Target, a DUF3833 domain-containing protein from Pseudomonadota: MMNIEDFKDNEPQLSLEEFFTGDTWAWGIFEDRFGNLKRSFQVTIDGRMENGQLMLDEHFIYNDGAKDRRIWYITPQGNGKYQGTAADIAGTATGKVMGNALNWQYDMNLPVGGKNWRVHFNDWMYLQPGNVLINKAIITKWGIQLGTVTLFFSKCFQ

Starting design, an 81-residue minibinder: LLKLSNYSKDSPSFYQVLEKYIVMLLQEIFFNHAGFDIDDDDDEDDEEEEIEIFKKVARKYLPKEDAEIIIKFMEKLPKDQ

Backbone model:
């Protein structure tokens, strides 16, 4: 089981504010627990600091043509800790940055069959050389893995 | 096909088979549209409605005895899990 402290000496050093301020593009896939690809999507993210919060305005386009939008409001807490909220998040998301890594966890109200299902996301993000961020998220319900999301973030459109 | 009724509730094999069925049922709900046509009530809180949908899918997809064993197990879980 990974501990965020294991990354304390890793480079490049991740700052959420530094990485996400401005335009960011991401490409992602969702796989079920058996490794079957279920969705592919792209995200355009406009990030800015307002009133001590990092605001991330995320626009999703899925391969089936569906679109979605999520706005994160992320507040630094000191010592690499962050809290965040968004409209489809239950309660408060929390995370910590050390070295090149962020662990970010939250519950999402996910619409399935016309009803919201509360699922848990456990995200691990790793800043890479060349200012690229890779996220691997594990999605669980009642402690059971439903699948994974893999995201690649770049500050360049290509 | 492994039947839950063939296992002692004190055995580790019971819980391994139980988990396998719960995984299968969640897979059907989240990725194969199970439960879309059997949802009769949207006024209850999310946790109660989630578990009621799960029960209906279990009864639809599993032999009756196995479904009821799983449902009784799920009814005993804390609501905040």
């Amino acid at each position: 089981m990974m501990n965020i402290e294991d990354f304390k000496d890793n480079e490049p050093q991740l700052s959420l504010e530094e990485f996400f301020t401005g335009d960011t593009w991401a490409w992602g896939i969702f796989e079920d627990r058996f490794g079957n690809l279920k969705r592919s999507f792209q995200v355009t993210i406009d990030g800015r600091m307002e009133n001590g919060q990092l605001m991330l305005d995320e626009h999703f386009i899925y391969n089936d043509g569906a679109k979605d939008r999520r706005i994160w409001y992320i507040t630094p807490q000191g010592n690499g800790k962050y809290q965040g909220t968004a409209a489809d998040i239950a309660g408060t998301a929390t995370g910590k940055v050390m070295g090149n890594a962020l662990n970010w966890q939250y519950d999402m109200n996910l619409p399935v069959g016309g009803k919201n299902w509360r699922v848990h996301f456990n995200d691990w993000m790793y800043l890479q050389p060349g200012n690229v961020l890779i996220n691997k998220a594990i999605i669980t319900k009642w402690g059971i893995q439903l699948g994974t999301v893999t995201l690649f973030f770049s500050k360049c459109f290509q | 096909l492994l039947k839950l009724s063939n296992y002692s509730k004190d055995s580790p094999s019971f819980y391994q088979v139980l988990e396998k069925y719960i995984v299968m049922l969640l897979q059907e709900i989240f990725f194969n549209h199970a439960g879309f046509d059997i949802d009769d009530d949207d006024d209850e809180d999310d946790e109660e409605e989630e578990i009621e949908i799960f029960k209906k899918v279990a009864r639809k997809y599993l032999p009756k005895e196995d479904a009821e064993i799983i449902i009784k197990f799920m009814e005993k879980l804390p609501k905040d899990q």

All structures and binding outcomes here came from computation, not from measurement.

## Variant 1: L26K + Q27M

L26K + Q27M made predicted binding far weaker than that of the starting design, the first reference. In the binder's first helix, L26 had nestled against target K141, W142, I144 and L146, while Q27 hydrogen-bonded to target D32. The variant could not be placed reliably. A charge in that greasy patch was a plausible cause, though methionine also gave up the hydrogen-bonding amide.

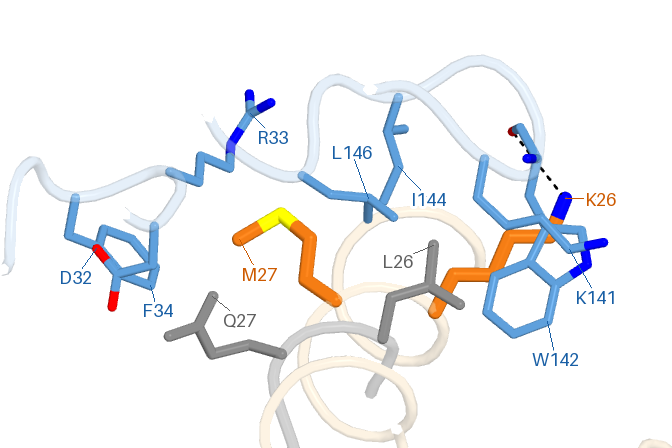
L26K and Q27M near target D32, W142, I144 and L146, with old side chains gray, new ones orange and target residues blue. Throughout, dashed lines are the polar contacts of just the one model drawn; the discussion ignores those that don't recur across predictions.

## Variant 2: F31M + E50D

With F31M + E50D, predicted binding stayed about level, and the reference was retained. M31, in helix 1, kept contact with target F30 and K38, exchanging D32 for R39. In helix 2, the shorter D50 preserved the salt bridge to target K141 and the hydrogen bond to the R118 backbone. Neither original side chain appeared essential.

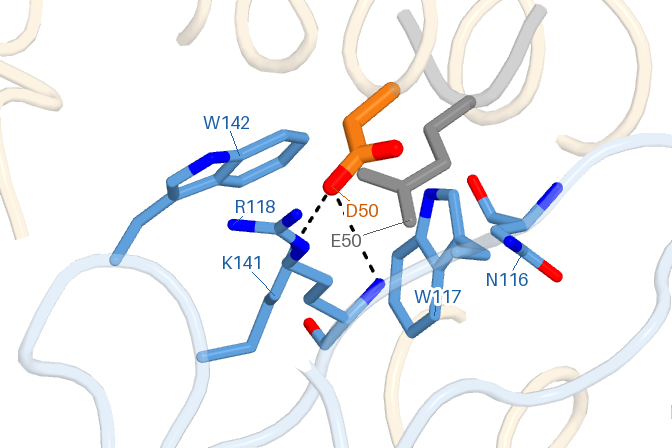
E50D beside target W117, R118 and K141.

## Variant 3: L26D + D41H

Predicted binding was far weaker for L26D + D41H, and no dependable binding geometry emerged. The binder's loop residue D41 had only grazed target K115, whereas L26 lay against several hydrophobic side chains. Burying a carboxylate is costly, so position 26 was the likelier culprit; variants with either charge there had now fared badly.

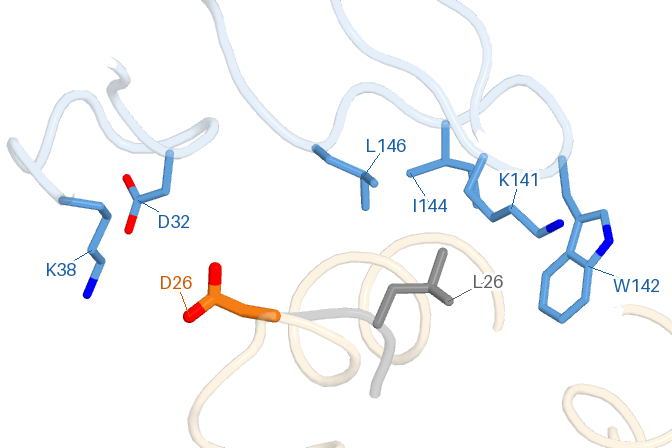
L26D, overlaid on the earlier design's pose, near target K141, W142, I144 and L146.

## Variant 4: F31L + F54R

F31L + F54R gave far weaker predicted binding. The model was too uncertain to show new contacts. Binder F54, in helix 2, had rested against target W142, and arginine replaced that aromatic ring with a flexible, charged chain. Because position 31 had already accepted methionine, F54R seemed the more damaging change.

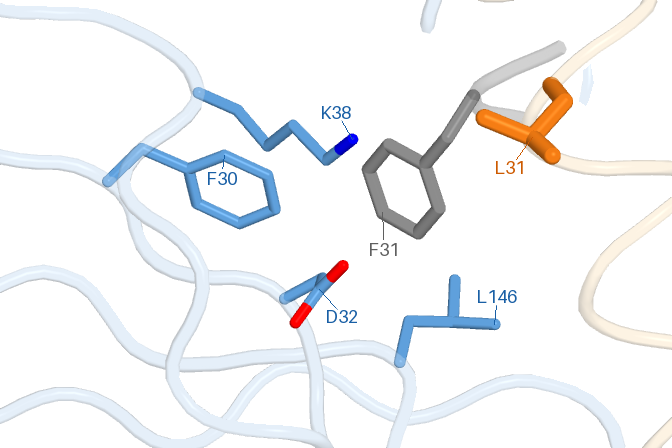
F31L, superimposed on the earlier design's pose, near target F30, D32, K38 and L146.

## Variant 5: K20D + P78A

K20D + P78A strengthened predicted binding and became the reference. Neither original residue had made lasting contact with the target. D20, in helix 1, now formed a salt bridge with target R33 and touched F34, while A78, in helix 3, met target W142. Reversing the charge suited the nearby arginine, and removing proline may have steadied the helix, but their contributions could not be separated.

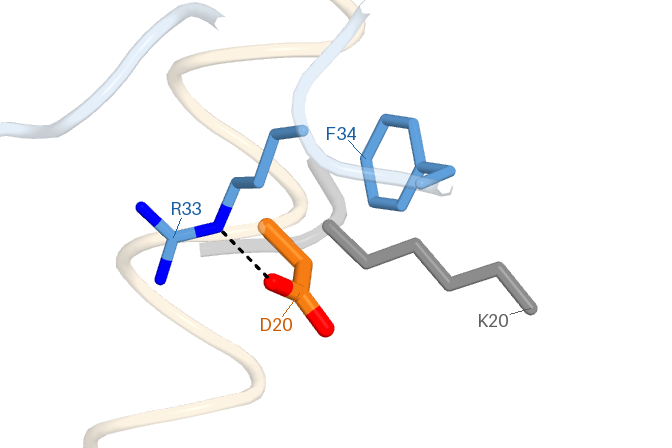
K20D by target R33 and F34, with the old binder laid onto the new pose.

## Variant 6: V23A + F31E

Predicted binding grew stronger with V23A + F31E, and this variant took over as the reference. In helix 1, V23 had leaned on target R33 and F34; the smaller alanine only brushed the surface. E31 turned a nonpolar contact with target K38 into a salt bridge.

Elsewhere, binder H33 reached target V112 and G113, and binder E47 hydrogen-bonded to target W142. Charge pairing, a roomier fit at position 23, or both could have accounted for the gain.

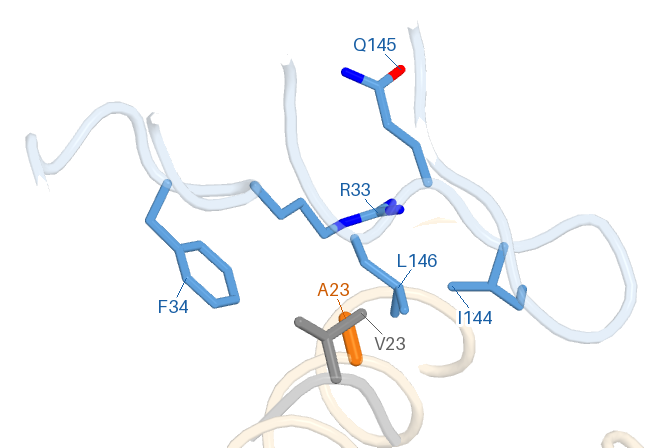
V23A near target R33, F34, I144, Q145 and L146.

## Variant 7: A23H + F30V

A23H + F30V weakened predicted binding. H23 touched target R33, F34 and L146 and hydrogen-bonded to the Q145 backbone, while binder Q27 lost its bond to target D32. Binder F30, in helix 1, had spanned target L110, V112, W117, V119 and L146, of which valine reached only V112. The new histidine contacts brought no net benefit, and either bulk at 23 or the particular fit of valine may have been responsible.

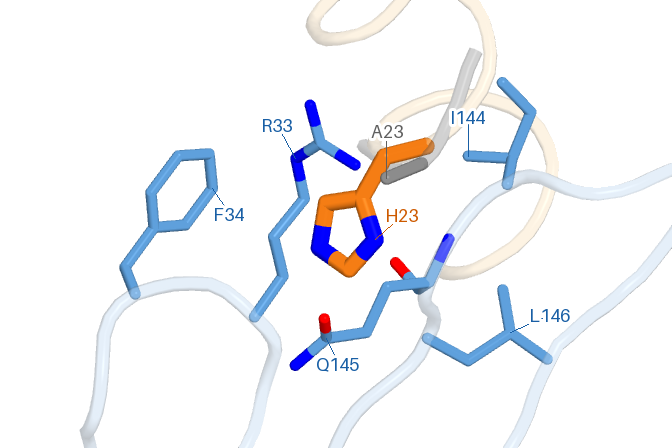
A23H among target R33, F34, Q145 and L146.

## Variant 8: E50N + Q81H

E50N + Q81H left predicted binding essentially unchanged and was not adopted. Neutral N50 gave up the links to target K141 and R118 but hydrogen-bonded to W117 and the N116 backbone. Binder E47 took over the salt bridge to K141, which may have cushioned the loss. At the binder's C-terminus, H81 stayed on target W142 and added G143.

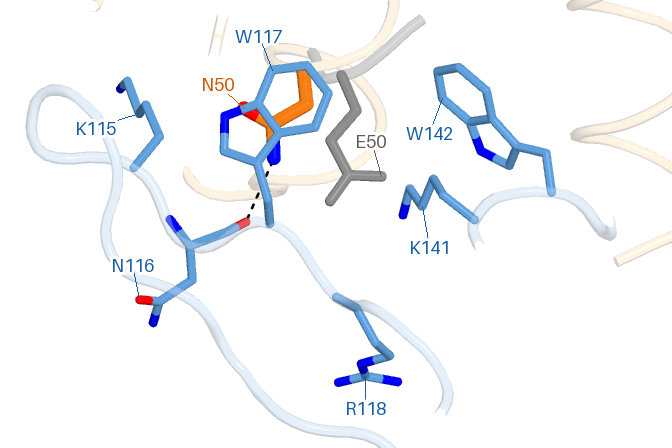
E50N near target N116, W117, R118 and K141.

## Variant 9: E31V + E50Y

Weaker predicted binding followed E31V + E50Y. Valine could not pair with target K38 and made no persistent contact. Y50 lay against target N116 and W117, losing the links to R118 and K141, although binder E47 again picked up K141. Since asparagine had been tolerated at 50, the missing K38 salt bridge or tyrosine's bulk offered better explanations than the loss of charge at 50.

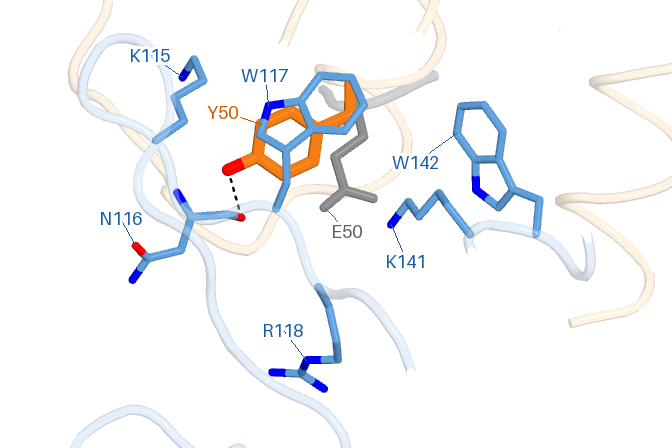
E50Y alongside target N116, W117, R118 and K141.

## Variant 10: F54H + Q81L

For F54H + Q81L, predicted binding was far weaker. Both new residues still touched target W142, and H54 added a hydrogen bond to W117. However, binder E19 lost its contacts with target R33 and I144, and binder D20 left F34. The more polar histidine may have disturbed how the helices sat, consistent with the F54R variant, though Q81L could not be ruled out.

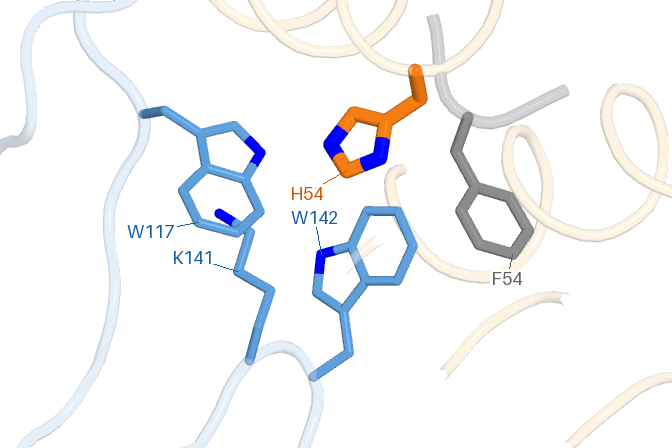
F54H near target W117, K141 and W142.

## Variant 11: M24R + Q81H

M24R + Q81H made no appreciable difference to predicted binding, so the reference stood. R24, in helix 1, touched target F34 as methionine had, probably through its long aliphatic stem. H81 again added target G143 to its W142 contact, without evident benefit.

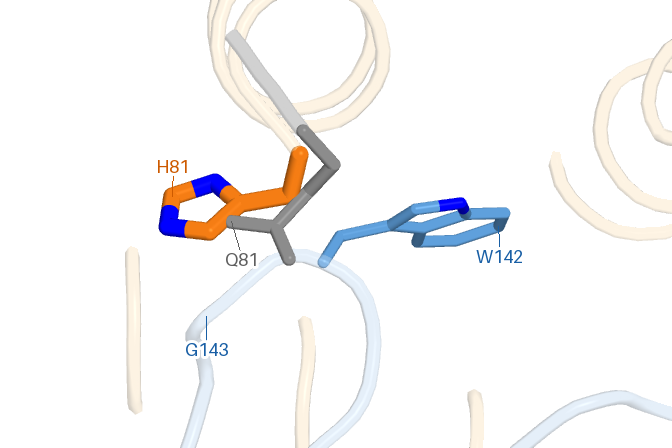
Q81H next to target W142 and G143.

## Variant 12: I29E + E47R

Predicted binding weakened with I29E + E47R. In helix 1, E29 replaced isoleucine's hydrophobic contact with target W117 by a hydrogen bond. In helix 2, R47 lost the glutamate's bond to target W142 and found no regular partner. Binder I53 also slipped off W117. Poorer nonpolar cover for that tryptophan, or a positive charge near target K141, could explain the decline.

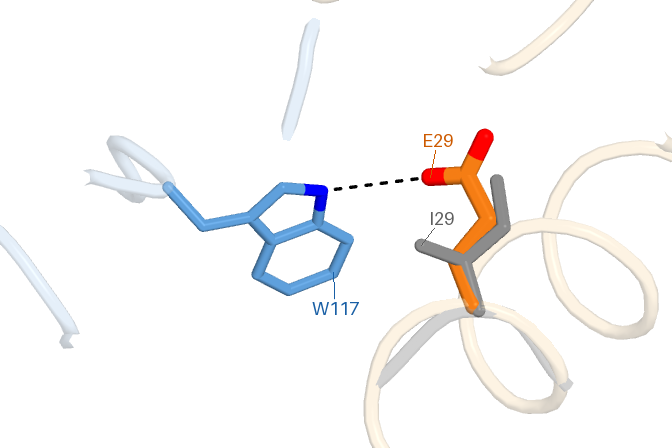
I29E beside target W117.

## Variant 13: F30I + G35M

F30I + G35M had about the same predicted binding as the reference and was set aside. I30 retained only target V112 from phenylalanine's broad hydrophobic patch, and binder F36 lost target V112, G113 and K115. Loop position 35 stayed off the target. The contacts did not explain this tolerance, which cautioned against blaming variant 7 simply on the missing ring.

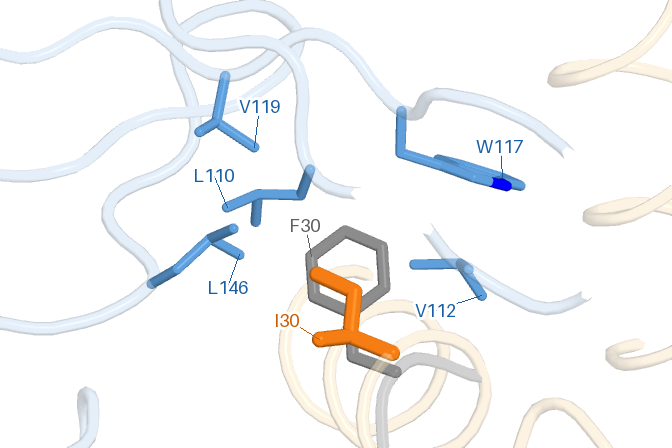
F30I facing target L110, V112, W117, V119 and L146.

## Variant 14: E50A + I53T

Predicted binding held steady with E50A + I53T, leaving the reference in place. Both smaller helix 2 residues still touched target W117. Alanine could not maintain the polar links to target R118 and K141, but binder E47 paired with K141 instead, suggesting that the two glutamates could substitute for each other.

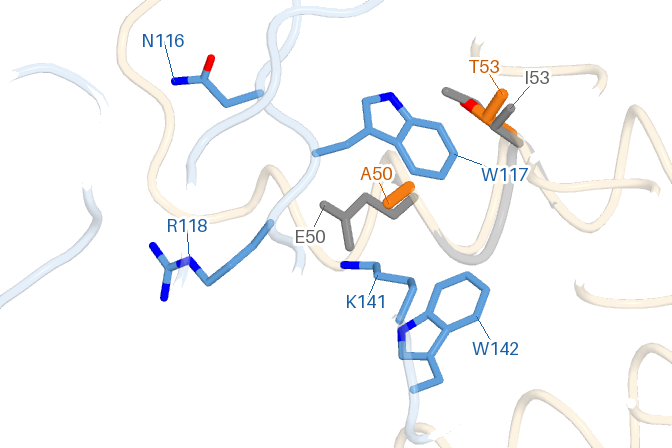
E50A and I53T near target W117, R118, K141 and W142.

## Variant 15: E19D + F36S

E19D + F36S produced no clear shift in predicted binding and was not kept. The shorter D19, in helix 1, still touched target I144 but lost the salt bridge to R33. Binder F36 had covered target V112, G113 and K115, whereas serine merely skimmed G113, and binder H33 also lost its contacts there. This contact between loops apparently contributed little.

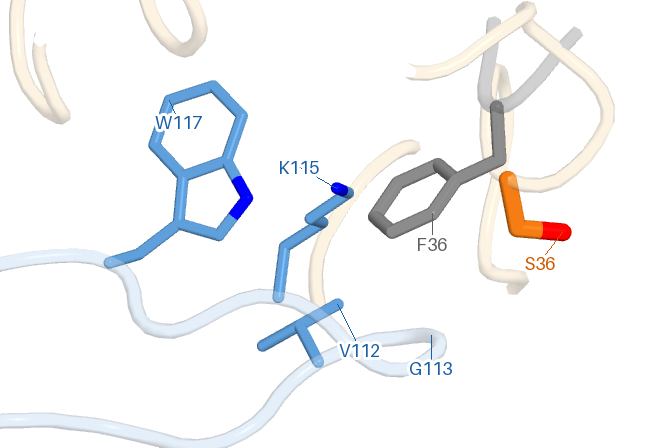
F36S by target V112, G113 and K115.

## Variant 16: E31D + E50A

Predicted binding for E31D + E50A was comparable to that of the reference, which remained. D31 kept the salt bridge to target K38, suggesting that either acid could serve. A50 again held only target W117, with binder E47 supplying the partner for K141.

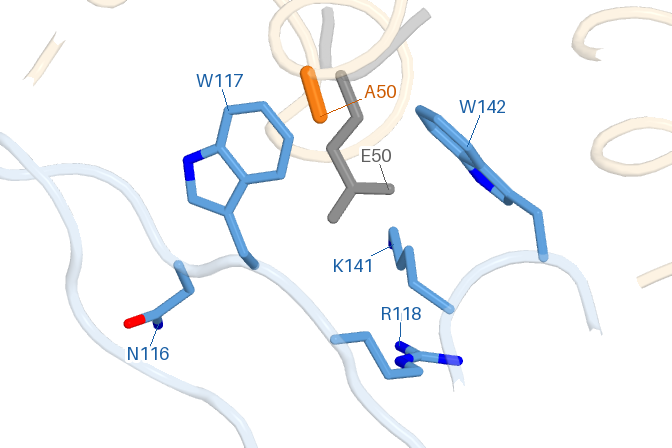
E50A near target W117, R118 and K141.

## Variant 17: D20Y + E50Y

D20Y + E50Y resulted in weaker predicted binding. Y20 still touched target F34 but forfeited the salt bridge to R33. Y50 lay along target K115, N116 and W117, while binder E47 paired with K141. Both variants containing Y50 had fared worse, but each also removed a salt bridge in helix 1, so the tyrosine's own cost stayed unresolved.

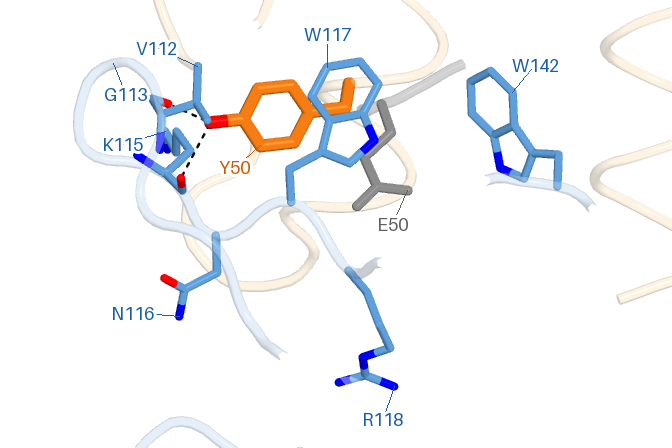
E50Y near target K115, N116, W117 and R118.

## Final design and what the target favored

Variant 6 was the best overall. It carried K20D + V23A + F31E + P78A, with a confidently modelled interface and far stronger predicted binding than the starting design.

Final sequence: LLKLSNYSKDSPSFYQVLEDYIAMLLQEIFENHAGFDIDDDDDEDDEEEEIEIFKKVARKYLPKEDAEIIIKFMEKLAKDQ

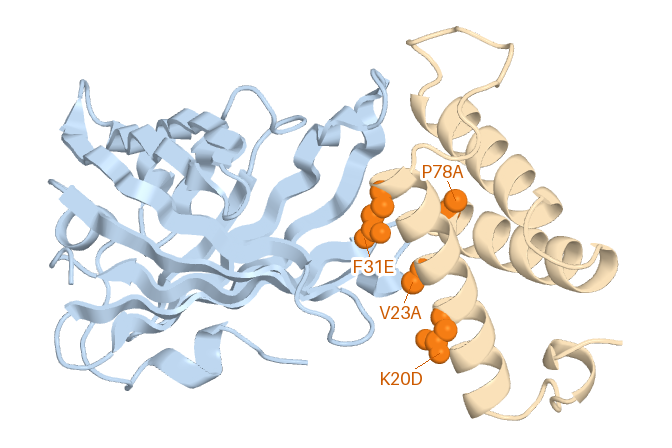
The final complex, with the target pale blue, the binder pale orange and side chains that differ from the start as orange spheres.

Because changes came in pairs, preferences at single positions were inferences. The predictions favored hydrophobic binder residues around the target's tryptophans: L26 against W142 and L146, F54 against W142, and I29 against W117. Binder F30 covered the widest nonpolar patch, although isoleucine was tolerated.

They also favored acids facing the target's basic residues: aspartate at binder position 20 for R33, either acid at 31 for K38, and an acid at 47 or 50 for K141. Alanine at 23 and 78 accompanied the gains, while positions 19, 24, 36 and 53 accepted the replacements tried.

The changes to avoid, on these predictions, were chiefly a charge at binder position 26 or a polar or charged residue at 54. Glutamate at 29, arginine at 47, histidine at 23, valine at 30, tyrosine at 50 and nonacidic replacements for D20 or E31 also appeared in variants with weaker predicted binding.